Student: What stands out at this site on the target, a VapC family toxin from Alphaproteobacteria?

Tutor: A leucine on a loop, which the starting nanobody cups with several residues, including one from its framework. All structures and binding changes here are computational predictions, not observations.

Student: The target sequence is: MMKAPLKGYLLDTVVLVWFINDDPKLSPTVARLIQNTDARVWVSAASAYELSFKYAKGLLPEAEPLVERFKQVKFVYQFEELAISTRAARLAATFERDNTTADPLRNMIAAQAMTEGLVLITVDDCEDLLGLEYLMVGQ

The starting nanobody, numbered sequentially rather than by an antibody scheme, is: QVQLQESGGGLVQAGGSLRLSCVASGRSVEYDSMVWFRQAPGKERKFVAAIGWRRTDYAESVKGRFTISRDNAKNTVHLQMNSLKPEDTAVYYCHSVGLGSTKDYWGKGTQVTVSS

Here is the predicted structure of the unmutated complex.
Amino acid sequence: MMKAPLKGYLLDTVVLVWFINDDPKLSPTVARLIQNTDARVWVSAASAYELSFKYAKGLLPEAEPLVERFKQVKFVYQFEELAISTRAARLAATFERDNTTADPLRNMIAAQAMTEGLVLITVDDCEDLLGLEYLMVGQ
Amino acid sequence: QVQLQESGGGLVQAGGSLRLSCVASGRSVEYDSMVWFRQAPGKERKFVAAIGWRRTDYAESVKGRFTISRDNAKNTVHLQMNSLKPEDTAVYYCHSVGLGSTKDYWGKGTQVTVSS
Repeated sequence: MMKAPLKGYLLDTVVLVWFINDDPKLSPTVARLIQNTDARVWVSAASAYELSFKYAKGLLPEAEPLVERFKQVKFVYQFEELAISTRAARLAATFERDNTTADPLRNMIAAQAMTEGLVLITVDDCEDLLGLEYLMVGQ
Repeated sequence: QVQLQESGGGLVQAGGSLRLSCVASGRSVEYDSMVWFRQAPGKERKFVAAIGWRRTDYAESVKGRFTISRDNAKNTVHLQMNSLKPEDTAVYYCHSVGLGSTKDYWGKGTQVTVSS
């Protein structure tokens, strides 16, 4: 039984998109956690930027619900938006990760979770990021 | 780390059909958005069609004539091009756009020529 984290969960972009599209890569246990937790569930401004940018250029049609209907998504699932602080941005820049896991947007989201005390729900193995509490999914 | 290889281009008469394929290697692209672009001589590269795992999108100029599809077991994306017109003449490029990533990849292109 997972105890609700004090400040909530932060979804990485992949988990957010899988959740909205009811993708089976996101296990039923994790999907129900996101839907039914009493904890706050946060969506990063970094995800909003990536999804909006790619969708507007026709590069990511799968983002349509999160770009066109985000108010409805927020209402239905009680998601909260998380702005990127300068503290999080500076922390993200310090991460030294290999090329297979390194990504500026994923690093930003991990840094937000660390600076805000959130539990990150992510497809990434974040063992190298000391002080990050996370739940790895999509294995 | 994705390598993309297009095939299926060639010369066809107006009104004809071609089927393009793009095979990805290096990793699975099941959750990438796969995109076709085309570039006519002397012109900018233009969007043609995109496919995620559940959704598609098309440029207005090809709606109803072109169909994008994917076969994830073969790590392959297809573009079925029907009712071809001379203005469809271009090099067609396959493009992979990762989800949750700033990395993207391009193929080398395949020539499609539509004669009158």

Is there any binding benefit from D57S, in CDR2?

Tutor: Yes, a large predicted benefit. The binder's Asp57 only grazes the target's Gly58 and Pro61, whereas serine hydrogen-bonds to the Gly58 backbone. A small, neutral hydroxyl probably suits this loop better than a carboxylate. This variant becomes the template, the best design so far, on which further changes are made.

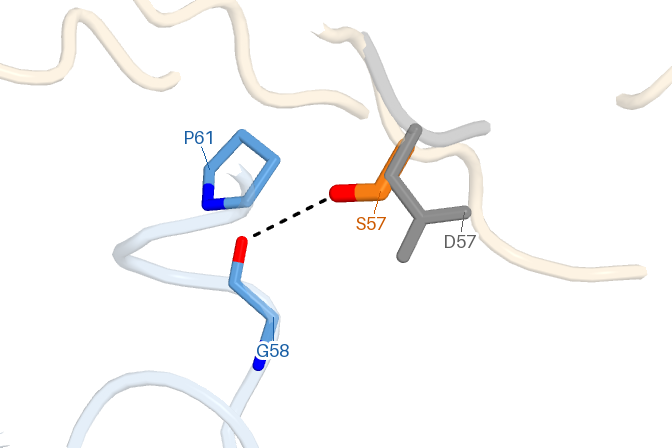
D57S beside the target's Gly58 and Pro61, with the old side chain gray, the new one orange and target residues blue. Only one of the repeated predictions is pictured each time, with dashes for its possible hydrogen bonds; the text follows the consensus of the predictions, so the two can differ.

Student: Is the S33G variant, in CDR1, a stronger binder?

Tutor: No, it's predicted to be much weaker, with no reliable docking. The binder's Ser33 hydrogen-bonds to the backbone of that cupped leucine, the target's Leu59, and rests against Leu60. Glycine has no side chain for either job and may also loosen the loop.

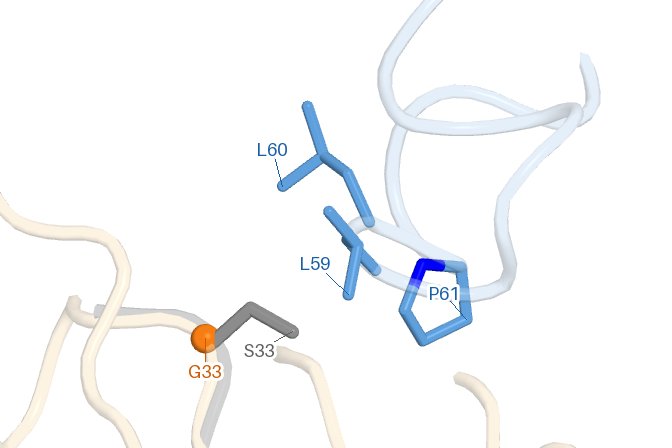
S33G overlaid on the template's pose, near the target's Leu59, Leu60 and Pro61.

Student: What is the expected outcome of S101F, in CDR3?

Tutor: Probably greatly diminished binding. The binder's Ser101 bonds to the target's Glu50 and Lys54 through its backbone and to Asp103 through its hydroxyl. Phenylalanine yields no trustworthy arrangement, perhaps because a bulky, nonpolar ring fits poorly among these charges.

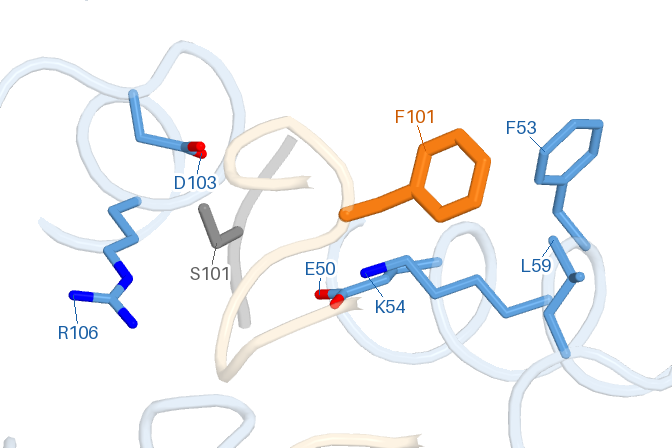
S101F overlaid on the template's pose, among the target's Glu50, Lys54, Asp103 and Arg106.

Student: And the net effect of S101R?

Tutor: A large predicted loss. Arginine makes a backbone bond to the target's Asp103, but gives up serine's bonds to Glu50 and Lys54 and brings its positive charge close to Arg106. The binder shifts, losing contacts that include its Ser57 bond to the target's Gly58. Both bulk and repulsion may contribute.

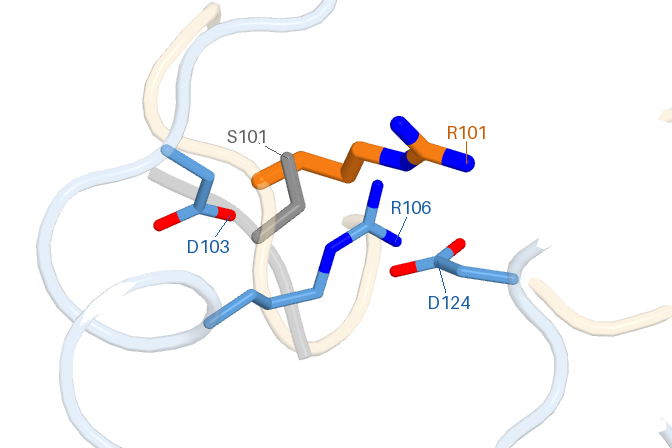
S101R with the target's Asp103, Arg106 and Asp124.

Student: Does S33R bring any benefit?

Tutor: None. It's predicted to be a serious liability, and no convincing complex emerges. Arginine probably cannot fit where the binder's serine meets the target's Leu59 and Leu60. Together with the glycine result, this suggests a need for a small side chain that can hydrogen-bond.

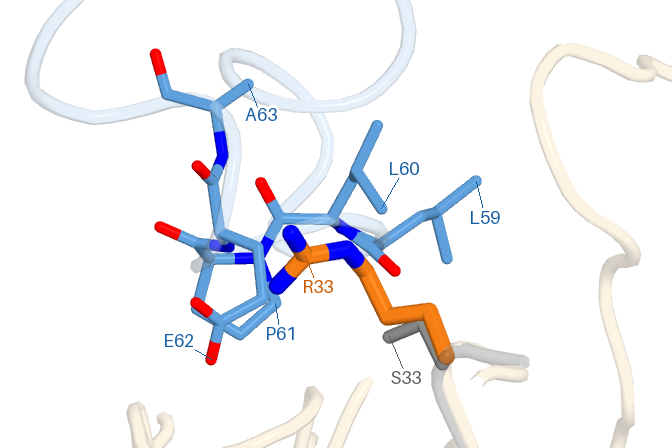
S33R overlaid on the template's pose, along the target's Leu59, Leu60, Pro61 and Glu62.

Student: Does T102S, in CDR3, bind more strongly?

Tutor: No, much more weakly in the prediction. The binder's Thr102 bonds to the target's Asp103 through both backbone and side chain, and leans on Leu105. Serine loses all of that and touches Ala102 instead, while contacts in CDR1 and CDR2 reshuffle. Threonine's methyl group may both supply packing and hold the hydroxyl in position.

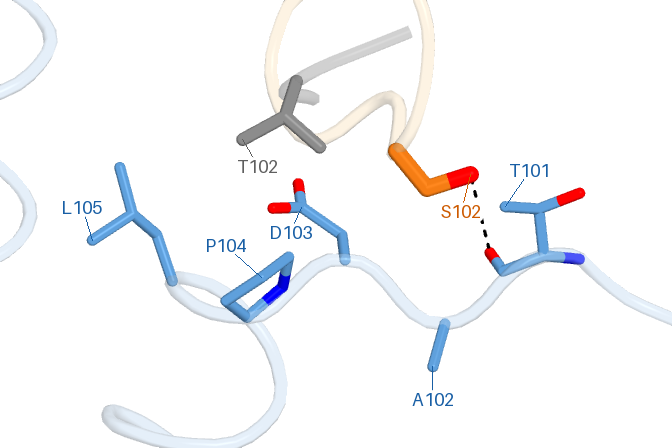
T102S near the target's Ala102, Asp103 and Leu105.

Student: What should I expect from R55K, in CDR2?

Tutor: Probably far poorer binding. The binder's Arg55 lies along the target's Pro61, Glu62 and Pro65, bonds to Glu62 through its backbone, and forms salt bridges with Glu62 and Glu64, despite the nearby positive Arg69. Lysine keeps the charge, yet its placement is uncertain. Arginine's broad, flat tip may be what allows it to engage both acids.

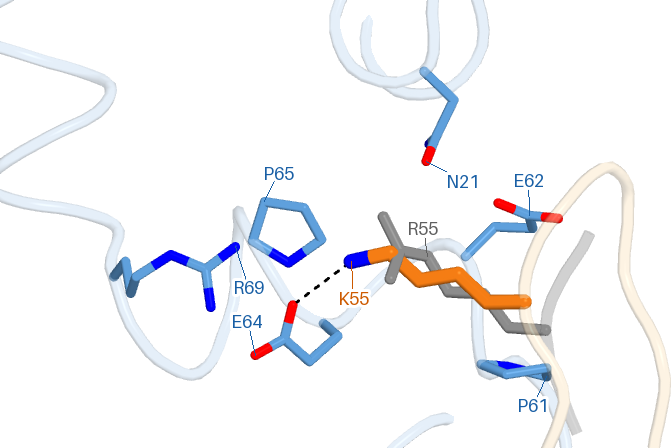
R55K with the target's Pro61, Glu62, Glu64, Pro65 and Arg69.

Student: What is the net effect when the template takes Y31S, in CDR1?

Tutor: Essentially none is predicted. The binder's Tyr31 hydrogen-bonds to the target's Asp23 and touches Lys25, and serine keeps only the Lys25 contact. Meanwhile, the binder's Trp53 trades packing against the target's Val17 and Glu62 for Asp22 and Asp23, which may compensate. The template keeps its tyrosine.

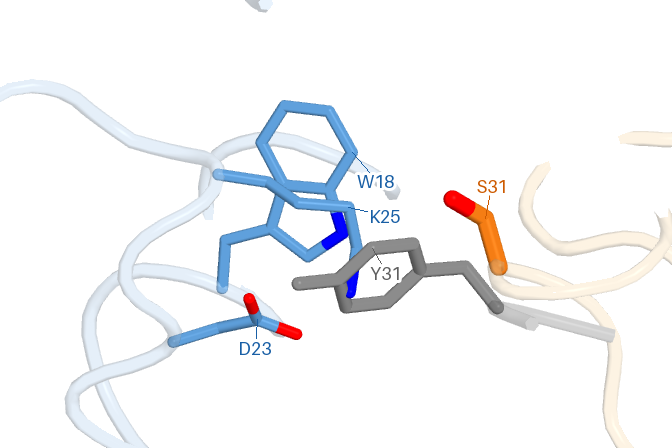
Y31S near the target's Trp18, Asp23 and Lys25.

Student: Any binding benefit from T102Y?

Tutor: None. It's a predicted liability. Tyrosine rests on the target's Pro104 but forfeits threonine's contacts with Asp103 and Leu105. The binder's Leu99 also loses its backbone bond to the target's Arg106. Both serine and tyrosine have a hydroxyl, so its exact placement seems to be what counts.

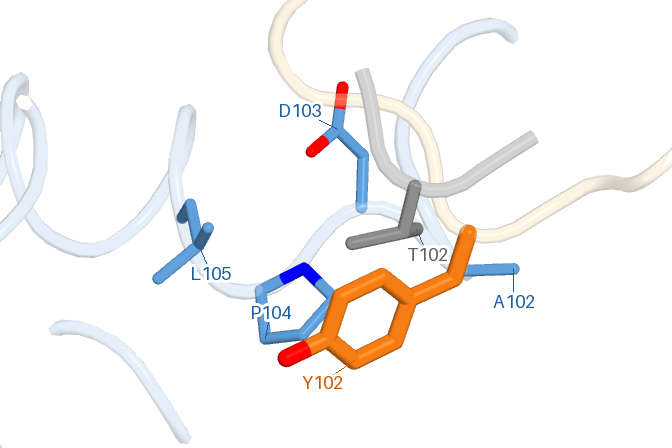
T102Y beside the target's Ala102, Asp103, Pro104 and Leu105.

Student: Is the R54E variant, in CDR2, a stronger binder?

Tutor: No, it's modelled as weaker. Glutamate keeps the backbone bond to the target's Glu62 but loses arginine's bond to the Asn21 backbone. It also puts a negative charge near the target's Asp22 and Glu62, which is plausibly unfavorable.

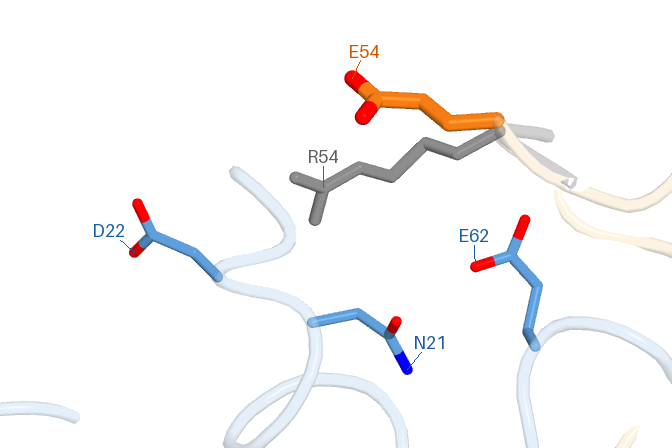
R54E with the target's Asn21, Asp22 and Glu62.

Student: What is the expected outcome of W53R, next door?

Tutor: Probably improved binding. The binder's Trp53 packs against the target's Val17, Trp18 and Glu62 and hydrogen-bonds to Asp23. Arginine gives up that packing but forms a salt bridge with Asp23 and keeps the backbone bond to Glu62. The binder's Tyr31 moves from the target's Asp23 to Trp18. A positive charge seems to suit this acidic patch, and W53R joins D57S in the template.

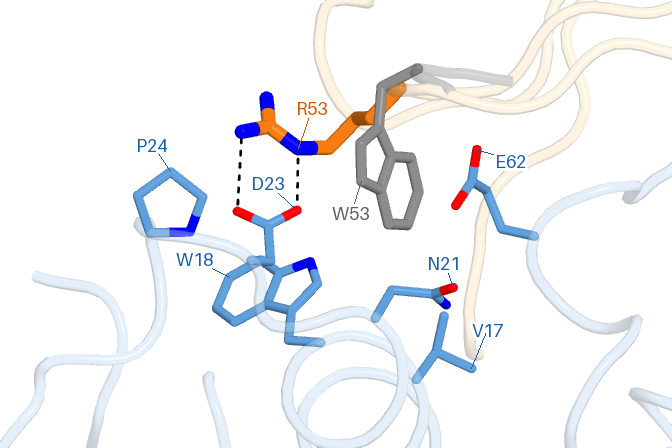
W53R among the target's Val17, Trp18, Asp23 and Glu62.

Student: And the net effect of L99I, in CDR3?

Tutor: A predicted net gain. The binder's Leu99 nestles against the target's Val14, Val17 and Leu60, with a backbone bond to Arg106. Isoleucine keeps all of these and also reaches Thr13. Branching closer to the backbone probably fills this largely hydrophobic patch better. L99I is carried forward too.

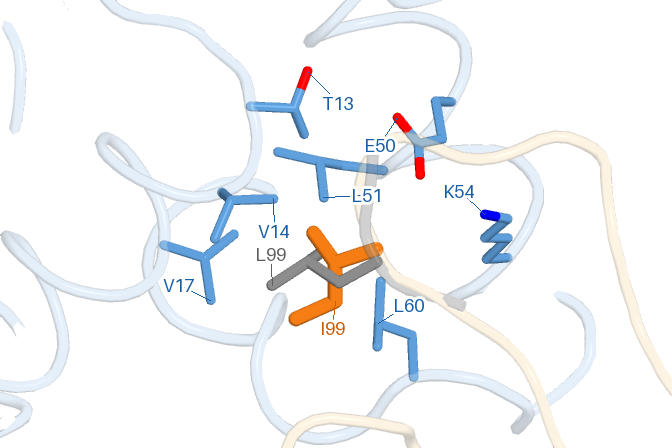
L99I against the target's Thr13, Val14, Val17 and Leu60.

Student: Is there anything to gain from G52K, in CDR2?

Tutor: No, it's a major liability in the prediction. The binder's Gly52 only skims the target's Pro61 and Glu62. With lysine, the nanobody docks differently, and the new side chain bonds to the backbone of the target's Ile34, Gln35 and Tyr77. The original arrangement probably has no room for it, so light contact need not mean free space.

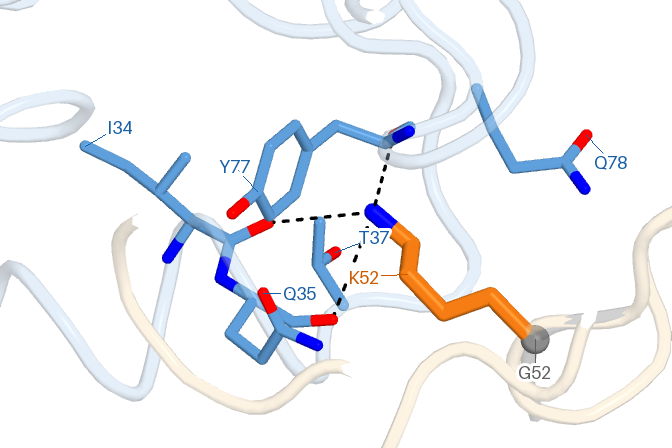
G52K with the template overlaid on the variant's pose, near the target's Ile34, Gln35 and Tyr77.

Student: Does R54S make a stronger binder?

Tutor: No, it's predicted to bind about as well, so the template keeps arginine. Serine loses the bond to the target's Asn21, but retains the backbone bond to Glu62 and adds another through its hydroxyl. Arginine thus seems replaceable here, and glutamate's earlier trouble may lie in its negative charge.

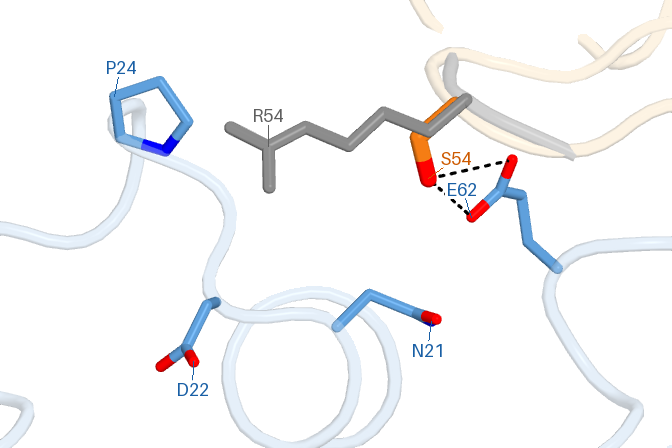
R54S near the target's Asn21, Asp22 and Glu62.

Student: What is the likely outcome of V97M, in CDR3?

Tutor: Probably sharply diminished binding. Valine and methionine both touch the target's Lys54, so the local contact doesn't explain it. Elsewhere, the binder's Ser57, Thr102 and Lys103 lose contacts with the target's Gly58, Asp103 and Ala102, respectively. The longer side chain may disturb how the loops sit.

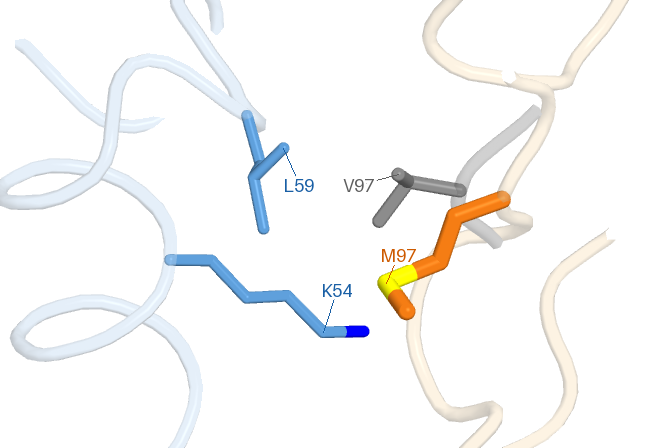
V97M beside the target's Lys54 and Leu59.

Student: What is the net effect of giving the template S101N?

Tutor: A predicted net loss. Asparagine keeps the backbone bond to the target's Lys54 but not serine's bond to Asp103, and the binder's Thr102 stops packing against that aspartate. Phenylalanine, arginine and asparagine all fall short here, suggesting that serine's small size and hydroxyl fit the spot closely.

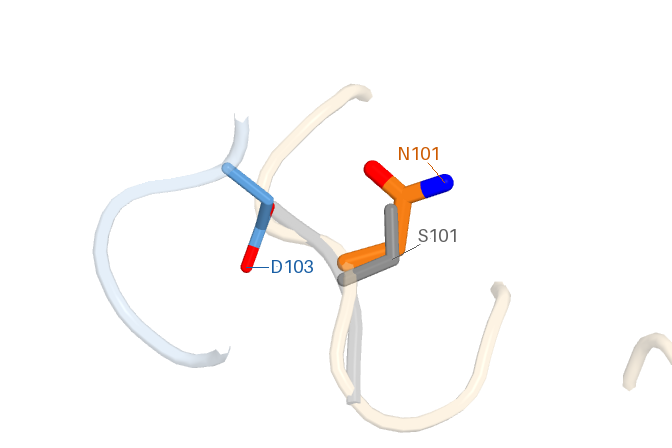
S101N with the target's Asp103.

Student: Any binding benefit from G100Y, in CDR3?

Tutor: None. It's predicted to be a severe liability, with no dependable bound arrangement. The binder's Gly100 uses its backbone to bond to the target's Glu50 and Arg106. That close approach probably leaves no space for a ring, and may require a backbone shape that glycine adopts easily.

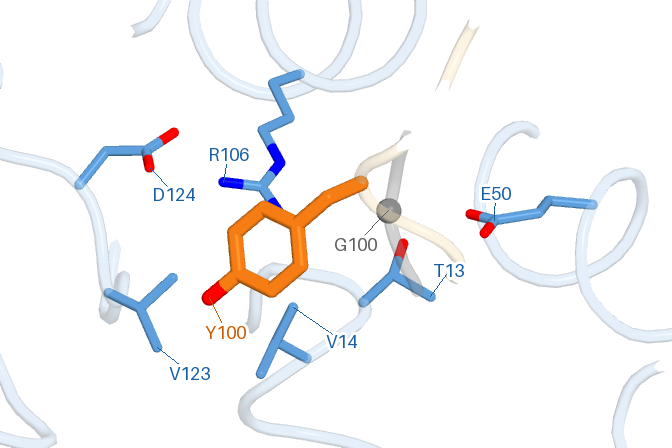
G100Y overlaid on the template's pose, among the target's Thr13, Val14, Glu50 and Arg106.

Student: Which design comes out best overall?

Tutor: The D57S/W53R/L99I variant. It has a confidently modelled interface and is predicted to bind far better than the starting nanobody. Its sequence is: QVQLQESGGGLVQAGGSLRLSCVASGRSVEYDSMVWFRQAPGKERKFVAAIGRRRTSYAESVKGRFTISRDNAKNTVHLQMNSLKPEDTAVYYCHSVGIGSTKDYWGKGTQVTVSS

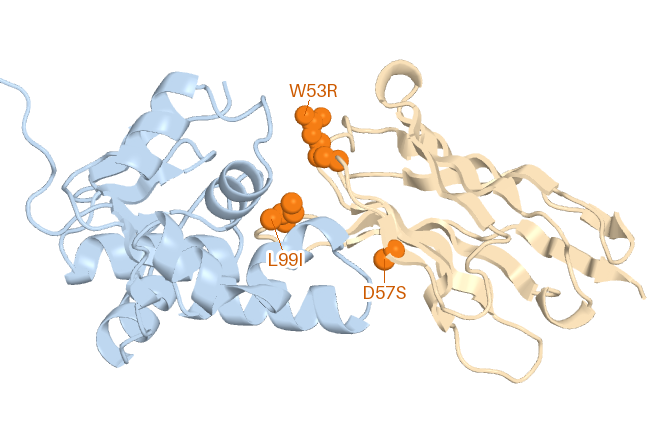
The whole final complex, with the target pale blue, the binder pale orange and the side chains changed by D57S/W53R/L99I as orange spheres.

Student: So what does this target want from a binder?

Tutor: The predictions favor a close fit in three regions. Along the target's loop from Gly58 to Leu60, they favor small hydroxyl side chains at binder positions 33 and 57, bonding to the backbone, while the binder's Val35 and Phe37 cover Leu59.

Facing the target's acidic Asp23, Glu62 and Glu64, they favor arginines at binder positions 53 and 55, with glycine at 52. Positions 31 and 54 are more forgiving, and each tolerates serine.

In CDR3, they favor compact Val97, and Ile99 against the target's hydrophobic patch. The binder's Gly100 lets the backbone reach the target's Glu50 and Arg106, and its Ser101 and Thr102 hold the target's Asp103.

They disfavor larger side chains at binder positions 33, 52, 97, 100 and 101, as well as glycine at 33, a negative charge at 54 or 57, and tyrosine at 102. Even conservative changes such as R55K and T102S are predicted to be costly, so shape appears to matter here as much as chemical class.